Client: Which surface does this nanobody cover on its target, a helix-turn-helix domain-containing protein from Halobacteria?

Target: MVEIYEQEEASIDETDIQFAIDQGRGVKTEFYPTIPEDPKKLAITACALANNGGGQILLGVDRSGNKIGVDDSAIEEKAKEVLNQNLKRRLDRKYVSSTVEIGDSNIVLLMIDRYKKYPLTADGRFYIRHQDEDHLLNPHEVWELMNTSIGAMDSGEE

Starting nanobody: EVQLVESGGGLVQAGGSLRLSCAASGSISDRSRIGWYRQAPGKQRVVVASIYGVGMPLYSNSVKGRFTISRDNAKNTVYLQMNSLKPEDTAVYYCWLINERLRRYWGQGTQVTVSS

Predicted structure:
């Protein structure tokens, strides 16, 4: 199909996927071959990214950046369920998801927005992305994060 | 509906600079995702730079340190400052925007030609 079809088509395409892969695993980007065996790990990564200015997660990409794909589009819906369930209802938190077909396989892109008003928790704990790891914050670091979050909200809305 | 119009392309010698502009017909939310693609003759389109949220730019490895993406929401304009241009930067450059509702818009493109 060509791009004569409207703005209602998926806005993410293979070039966006390749750009995300090219960033590598790091402060803004994580790769998973599929939803982790412990689904909380996905929510922890999303929490860590949101607490460090936002970022992106690819499902269907191995740790080395190879596109291995996921078998069906239901993986996007399952990932959304995991995030909603484990990040708790945060009215000021948003993420965006899209499934992109590449060849015979699908890759899911999760775009994680920065928290809006308050930093997020996963499983009652605060995480922040540090290099290619989801760092669990100690109490002092949590205090610093909260002070920074209040001072950084210059847009001033709900 | 948002229309994007690129400008600022042209012919420049290697080592030179250009500043591309992308004017939007409507307001640009500070939560919009904005970027630039380029497409060289006979090649697939590739993402060059993008900016998510406030002040969080990402760049392709081929342009890191040479290109800077920025936006001025008051002017509804996105910029790509391109320094230290190389012949391999020759391409049509397109800006694109994804709004808060996941609608992607893109412009008509502007030609950049870098002579050696």
């Amino acid at each position: 199909m060509v791009e004569i079809y409207e703005q209602e088509e998926a806005s993410i395409d293979e070039t966006d996927i390749q750009f995300a892969i090219d960033q590598g695993r790091g402060v803004k980007t994580e790769f998973y071959p599929t939803i982790p065996e412990d689904p909380k790990k996905l929510a922890i990564t999303a929490c860590a990214l949101a607490n460090n200015g936002g970022g992106q997660i690819l499902l269907g990409v191995d740790r080395s950046g190879n596109k291995i794909g996921v078998d069906d589009s239901a993986i996007e819906e399952k990932a959304k369920e995991v995030l909603n369930q484990n990040l708790k209802r945060r009215l000021d938190r948003k993420y965006v998801s899209s499934t992109v077909e590449i060849g015979d396989s699908n890759i899911v892109l999760l775009m994680i927005d920065r928290y809006k008003k308050y930093p997020l928790t996963a499983d009652g704990r605060f995480y922040i992305r540090h290099q290619d790891e989801d760092h669990l914050l100690n109490p002092h670091e949590v205090w610093e994060l909260m002070n920074t979050s209040i001072g950084a909200m210059d847009s001033g809305e709900e | 509906e948002v229309q994007l119009v690129e400008s600022g392309g042209g012919l420049v010698q290697a080592g030179g600079s250009l500043r591309l502009s992308c004017a939007a017909s409507g307001s640009i939310s500070d939560r919009s995702r904005i970027g630039w693609y380029r497409q060289a003759p006979g090649k697939q389109r590739v993402v060059v730079a993008s900016i998510y949220g406030v002040g969080m730019p990402l760049y392709s490895n081929s342009v890191k340190g040479r290109f800077t993406i920025s936006r001025d929401n008051a002017k509804n304009t996105v910029y790509l400052q391109m320094n230290s241009l190389k012949p391999e930067d020759t391409a049509v450059y397109y800006c694109w925007l994804i709004n808060e509702r996941l609608r992607r818009y893109w412009g008509q493109g502007t030609q950049v030609t870098v002579s050696s």

Consultant: It covers an acidic loop near the N-terminus, the following helix with Asp16, Phe19 and Gln23, and nearby strands carrying Val96 and Met111. Numbering is sequential along each chain, with no antibody scheme. All structures and binding changes here are computed, not measured.

Client: Take the binder's leucine 58 to phenylalanine and arginine 103 to glutamate.

Consultant: Computed binding goes down. Leu58, in CDR2, rests against the target's Phe19, Gln23 and Lys28, while Arg103, in CDR3, grazes Gln7 and Glu9. The variant cannot be placed reliably; extra bulk or an acid beside the acidic loop could be responsible.

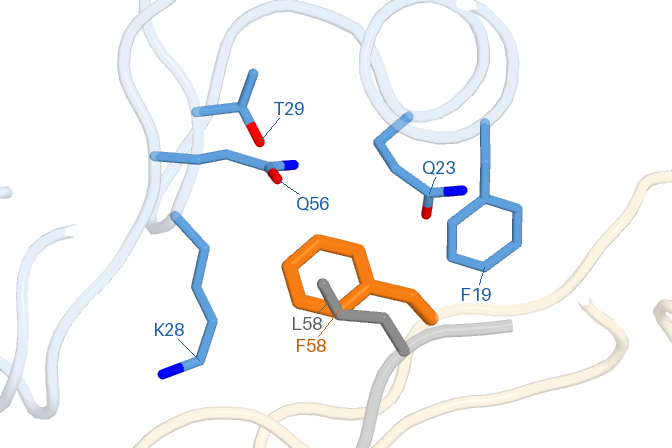
Leucine 58 to phenylalanine near Phe19, Gln23 and Lys28, with the old side chain gray, the new orange and target residues blue. Each close-up shows one of several predicted models, with close polar atoms joined by dashes; the text goes by what most predictions agree on, which may be fewer bonds.

Client: What about arginine 31 to glutamine, arginine 103 to leucine and arginine 104 to glutamine?

Consultant: The modelled interaction gets much weaker, and the pose becomes uncertain. Removing CDR1's Arg31 should ease repulsion from the target's Lys94, but removing Arg104 sacrifices a salt bridge to Asp16. Stripping two positive charges from CDR3 plausibly costs more.

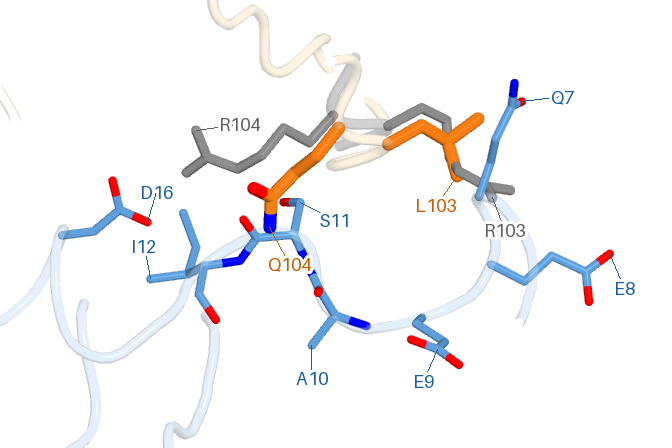
Arginine 104 to glutamine and arginine 103 to leucine, overlaid on the earlier pose near Glu9, Ser11 and Asp16.

Client: And leucine 58 to isoleucine, tyrosine 59 to glutamate and leucine 102 to valine?

Consultant: They lower computed binding. Tyr59 makes a backbone hydrogen bond to the target's Gln23; Leu102, in CDR3, makes one to Ser11 and touches Val96. With no dependable new pose, the blame cannot be divided.

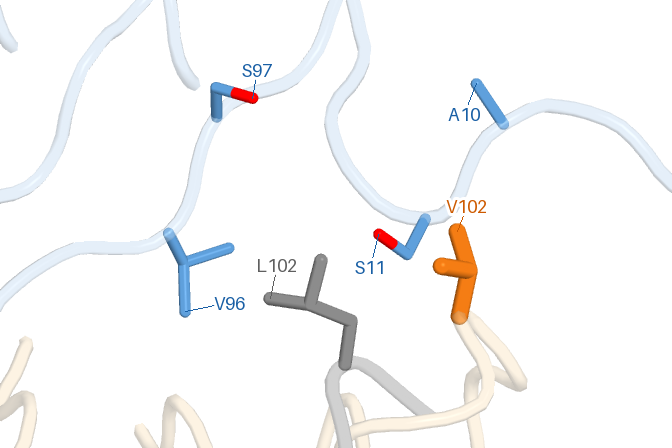
Leucine 102 to valine near Ser11 and Val96.

Client: How do glycine 55 to aspartate and isoleucine 98 to leucine fare?

Consultant: Computed binding goes up, making this the running best. CDR2's Gly55 has no lasting contact, whereas Asp55 pairs with the target's Arg114. Leu98, in CDR3, keeps the hydrophobic contact with Ile12. The binder's Met56 also settles against the target's Gly54 and Gly55, while its Tyr105 leaves Gln7. Neither edit can claim the gain alone.

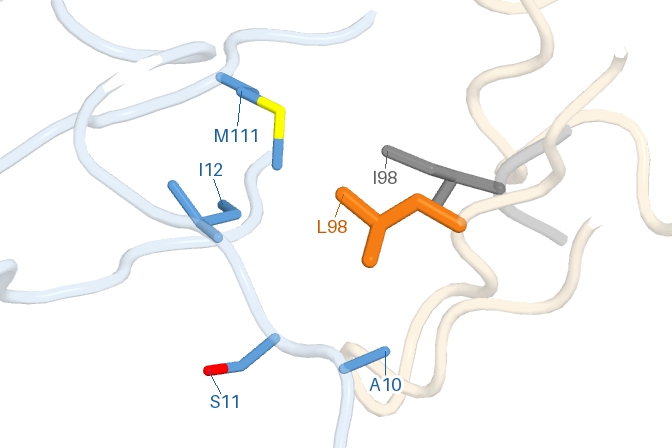
Isoleucine 98 to leucine near Ile12 and Met111.

Client: From there, tyrosine 59 to arginine and leucine 102 to tyrosine?

Consultant: The modelled interaction weakens sharply, leaving no trustworthy pose. Leu102 now lies against the target's Ile12 and Val96, where a ring may be too large. Tyr59 bonds through its backbone, so that contact says little about its side chain.

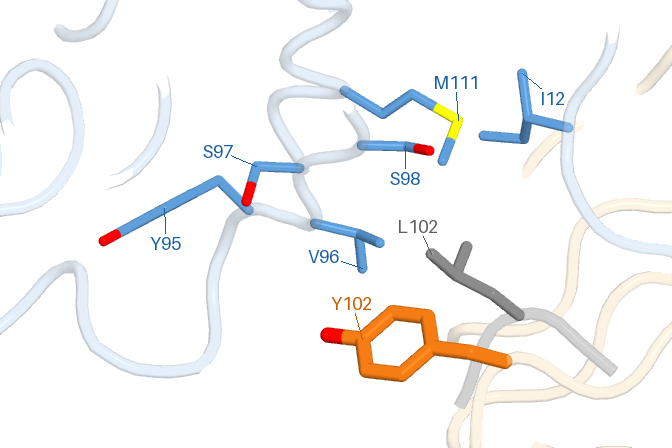
Leucine 102 to tyrosine, overlaid on the earlier pose near Ile12, Val96 and Met111.

Client: Tyrosine 52 to threonine alone?

Consultant: Down goes computed binding. Tyr52, in CDR2, leans on the target's Asp113, while threonine, probably too short, makes no persistent contact. The binder's Asp55 also loses its bridge to Arg114.

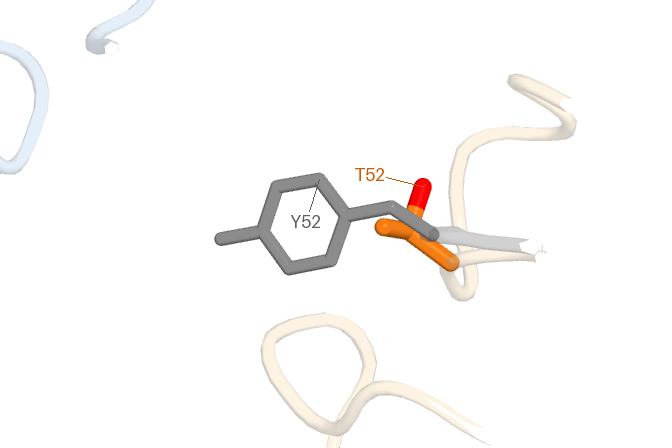
Tyrosine 52 to threonine, with the old binder overlaid on the new pose and no target residue close enough to draw.

Client: What does methionine 56 to asparagine do?

Consultant: It strengthens the modelled interaction and becomes the running best. Methionine simply lies against the target's Lys28, Gly54 and Gly55. Asparagine still touches Lys28 and adds hydrogen bonds to it and the Gly53 backbone. An amide seems to suit this polar spot, even though Asp55 loses Arg114.

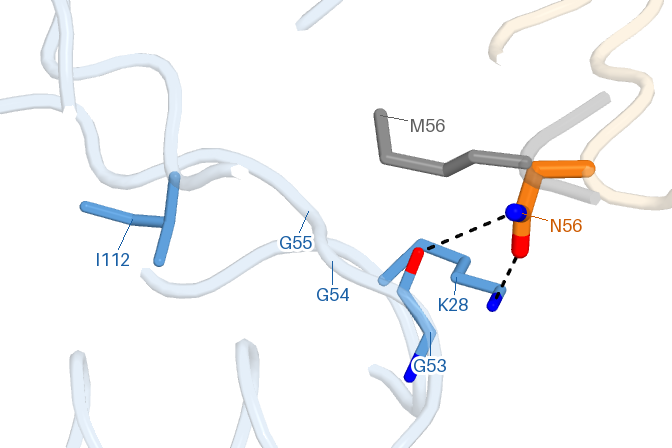
Methionine 56 to asparagine near Lys28, Gly53 and Gly54.

Client: Suppose we add leucine 58 to arginine and tyrosine 59 to phenylalanine.

Consultant: Computed binding falls steeply, and the binder's placement is unclear. Arginine would put a positive charge beside the target's Lys28 and disturb the packing on Phe19. That seems likelier to matter than losing Tyr59's hydroxyl, though the edits are not separated.

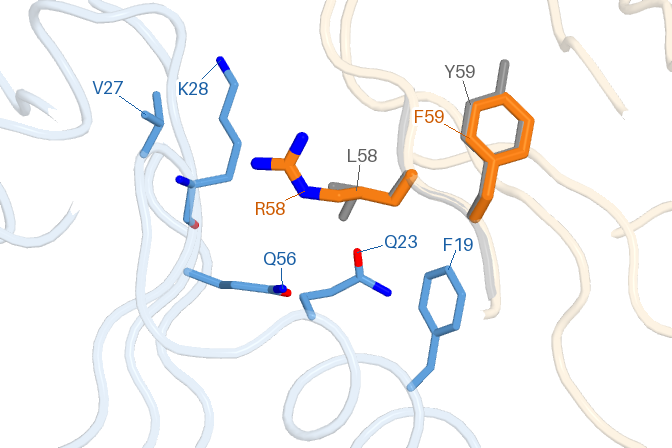
Leucine 58 to arginine and tyrosine 59 to phenylalanine, overlaid on the earlier pose near Phe19, Gln23 and Lys28.

Client: How about arginine 31 to aspartate and valine 54 to proline?

Consultant: The modelled interaction gets stronger, so both carry forward. Arg31 pairs with the target's Asp113 but sits near the positive Arg93 and Lys116; Asp31 instead bridges to Arg114 and Lys116. Pro54 brushes Arg114, where valine has no stable contact, and the binder's Asp30 and Tyr52 engage Arg114 too. Better charge matching is a likely reason, but proline may contribute by shaping CDR2.

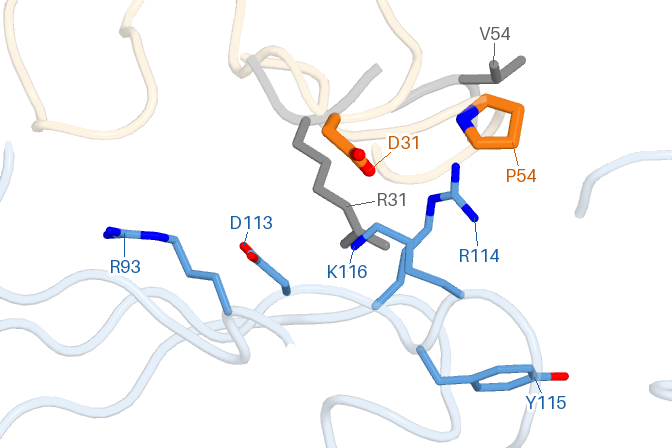
Arginine 31 to aspartate and valine 54 to proline near Arg93, Arg114 and Lys116.

Client: Leucine 58 to tyrosine by itself?

Consultant: This makes the modelled interaction far weaker, with no credible pose. Since phenylalanine, isoleucine and arginine also appear in weaker designs, the site between the target's Phe19, Gln23 and Lys28 seems to require leucine's particular shape.

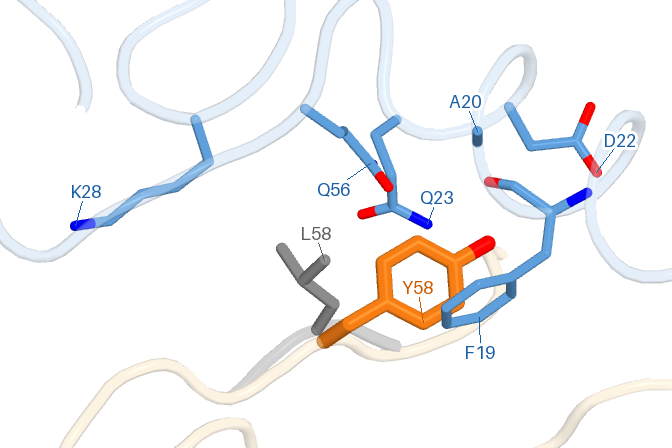
Leucine 58 to tyrosine, overlaid on the earlier pose near Phe19, Gln23 and Lys28.

Client: Consider tyrosine 52 to phenylalanine with leucine 102 to threonine.

Consultant: Computed binding drops. Tyr52 touches the target's Asp113 and Arg114 and hydrogen-bonds to the Arg114 backbone; phenylalanine shifts to the target's Gly55 and Gln56. Leu102 covers Ile12, Val96 and Ser98, threonine only Val96. The binder's Asp30 also loses Arg114.

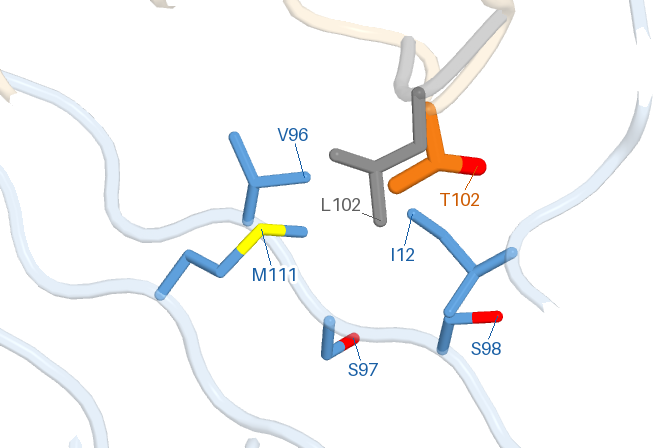
Leucine 102 to threonine near Ile12, Val96 and Ser98.

Client: And arginine 33 to leucine with arginine 103 to valine?

Consultant: There is a large fall in computed binding, and the pose is unresolved. Arg33, in CDR1, lies on the target's Met111 and pairs with Asp113, while Arg103 pairs with Glu8. Hydrophobic replacements can make neither salt bridge.

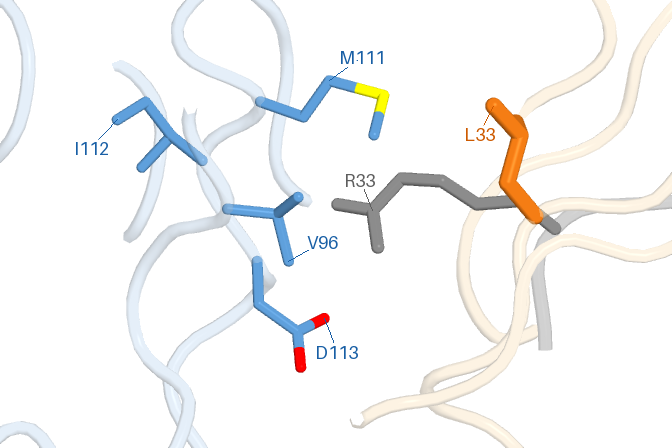
Arginine 33 to leucine near Met111 and Asp113.

Client: What if tyrosine 52 to phenylalanine is the only edit?

Consultant: The modelled interaction is weaker. The ring still touches the target's Asp113, but the hydrogen bond to Arg114 disappears. The binder's Asp55 replaces Asp30 as a partner for Arg114, and Arg103 gains Glu9. Taken with threonine, this suggests the position needs both reach and a hydroxyl.

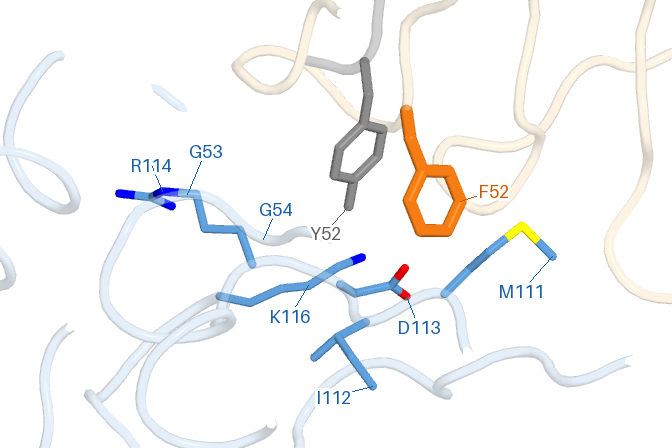
Tyrosine 52 to phenylalanine near Asp113 and Arg114.

Client: Try arginine 33 to methionine and arginine 104 to asparagine.

Consultant: Computed binding goes down substantially, with no convincing pose. Methionine might preserve packing on the target's Met111, but the salt bridges to Asp113 and Asp16 both need a positive partner, and either loss could matter.

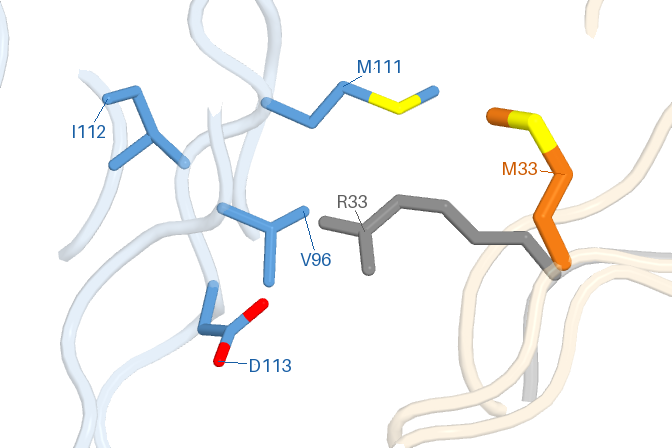
Arginine 33 to methionine, overlaid on the earlier pose near Met111 and Asp113.

Client: And arginine 104 to lysine?

Consultant: The modelled interaction gets much weaker. Lysine keeps the bridge to the target's Asp16, but the backbone hydrogen bond moves from Glu9 to Ala10. Arg103 gains Glu9, while Tyr52 loses its Asp113 contact and Arg114 hydrogen bond, and Asp30 loses Arg114. Arginine's broad guanidinium group may hold the pose in place, though the contacts don't fully explain so large a drop.

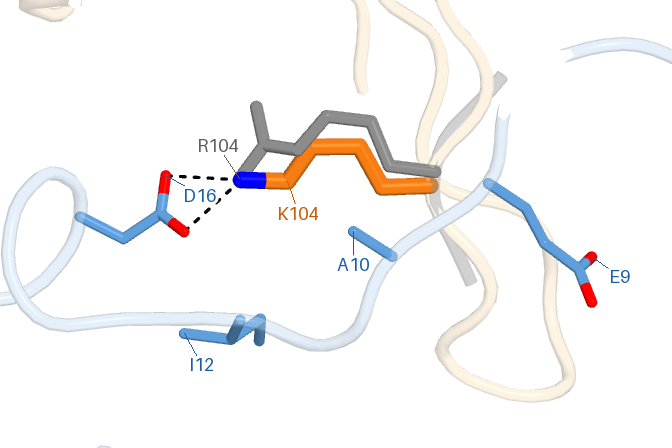
Arginine 104 to lysine near Glu9, Ala10 and Asp16.

Client: What about isoleucine 34 to leucine, proline 57 to isoleucine and leucine 102 to threonine?

Consultant: Computed binding rises, and all three are kept. Positions 34 in CDR1 and 57 in CDR2 have no regular target contact before or after, and Thr102 retains only Ser98. The binder's Asp55 gains a bridge to Lys28 and Arg103 one to Glu9, while Asp30 loses Arg114. The loops may be settling differently, but no single edit earns the credit.

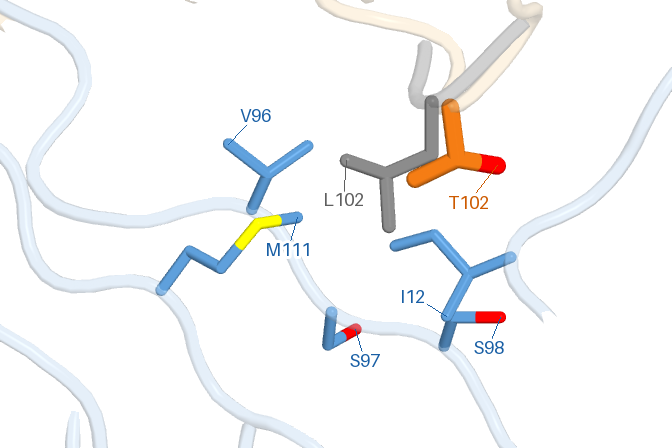
Leucine 102 to threonine near Val96, Ser98 and Met111.

Client: Which design is best overall?

Consultant: That last one, with a confidently predicted interface and far stronger computed binding than the start.

Final nanobody: EVQLVESGGGLVQAGGSLRLSCAASGSISDDSRLGWYRQAPGKQRVVVASIYGPDNILYSNSVKGRFTISRDNAKNTVYLQMNSLKPEDTAVYYCWLLNERTRRYWGQGTQVTVSS

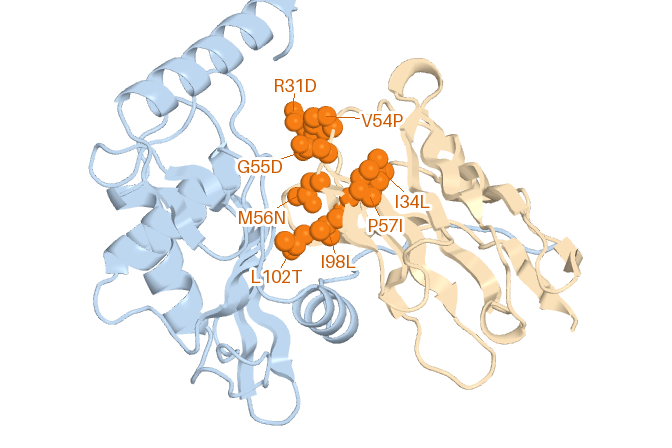
The final complex, with the target pale blue, the binder pale orange and side chains that differ from the start as orange spheres.

Client: So what does this target want from a binder?

Consultant: The predictions favor hydrophobic packing flanked by matched charges. Leu58 fits against the target's Phe19, Gln23 and Lys28, and Leu98 against Ile12 and Met111. Binder arginines 33, 103 and 104 meet Asp113, Glu9 and Asp16. The target's positive spots suit acidic or polar partners: Asp31 for Arg114 and Lys116, Asp55 and Asn56 for Lys28. Tyr52 supplies a ring and hydroxyl beside Asp113 and Arg114.

The clearest things to avoid, each predicted to weaken binding by itself, are tyrosine at 58, lysine at 104, and threonine or phenylalanine at 52. Removing the positive charge at 33 or 103 also looks unfavorable, though that evidence comes only from combined edits.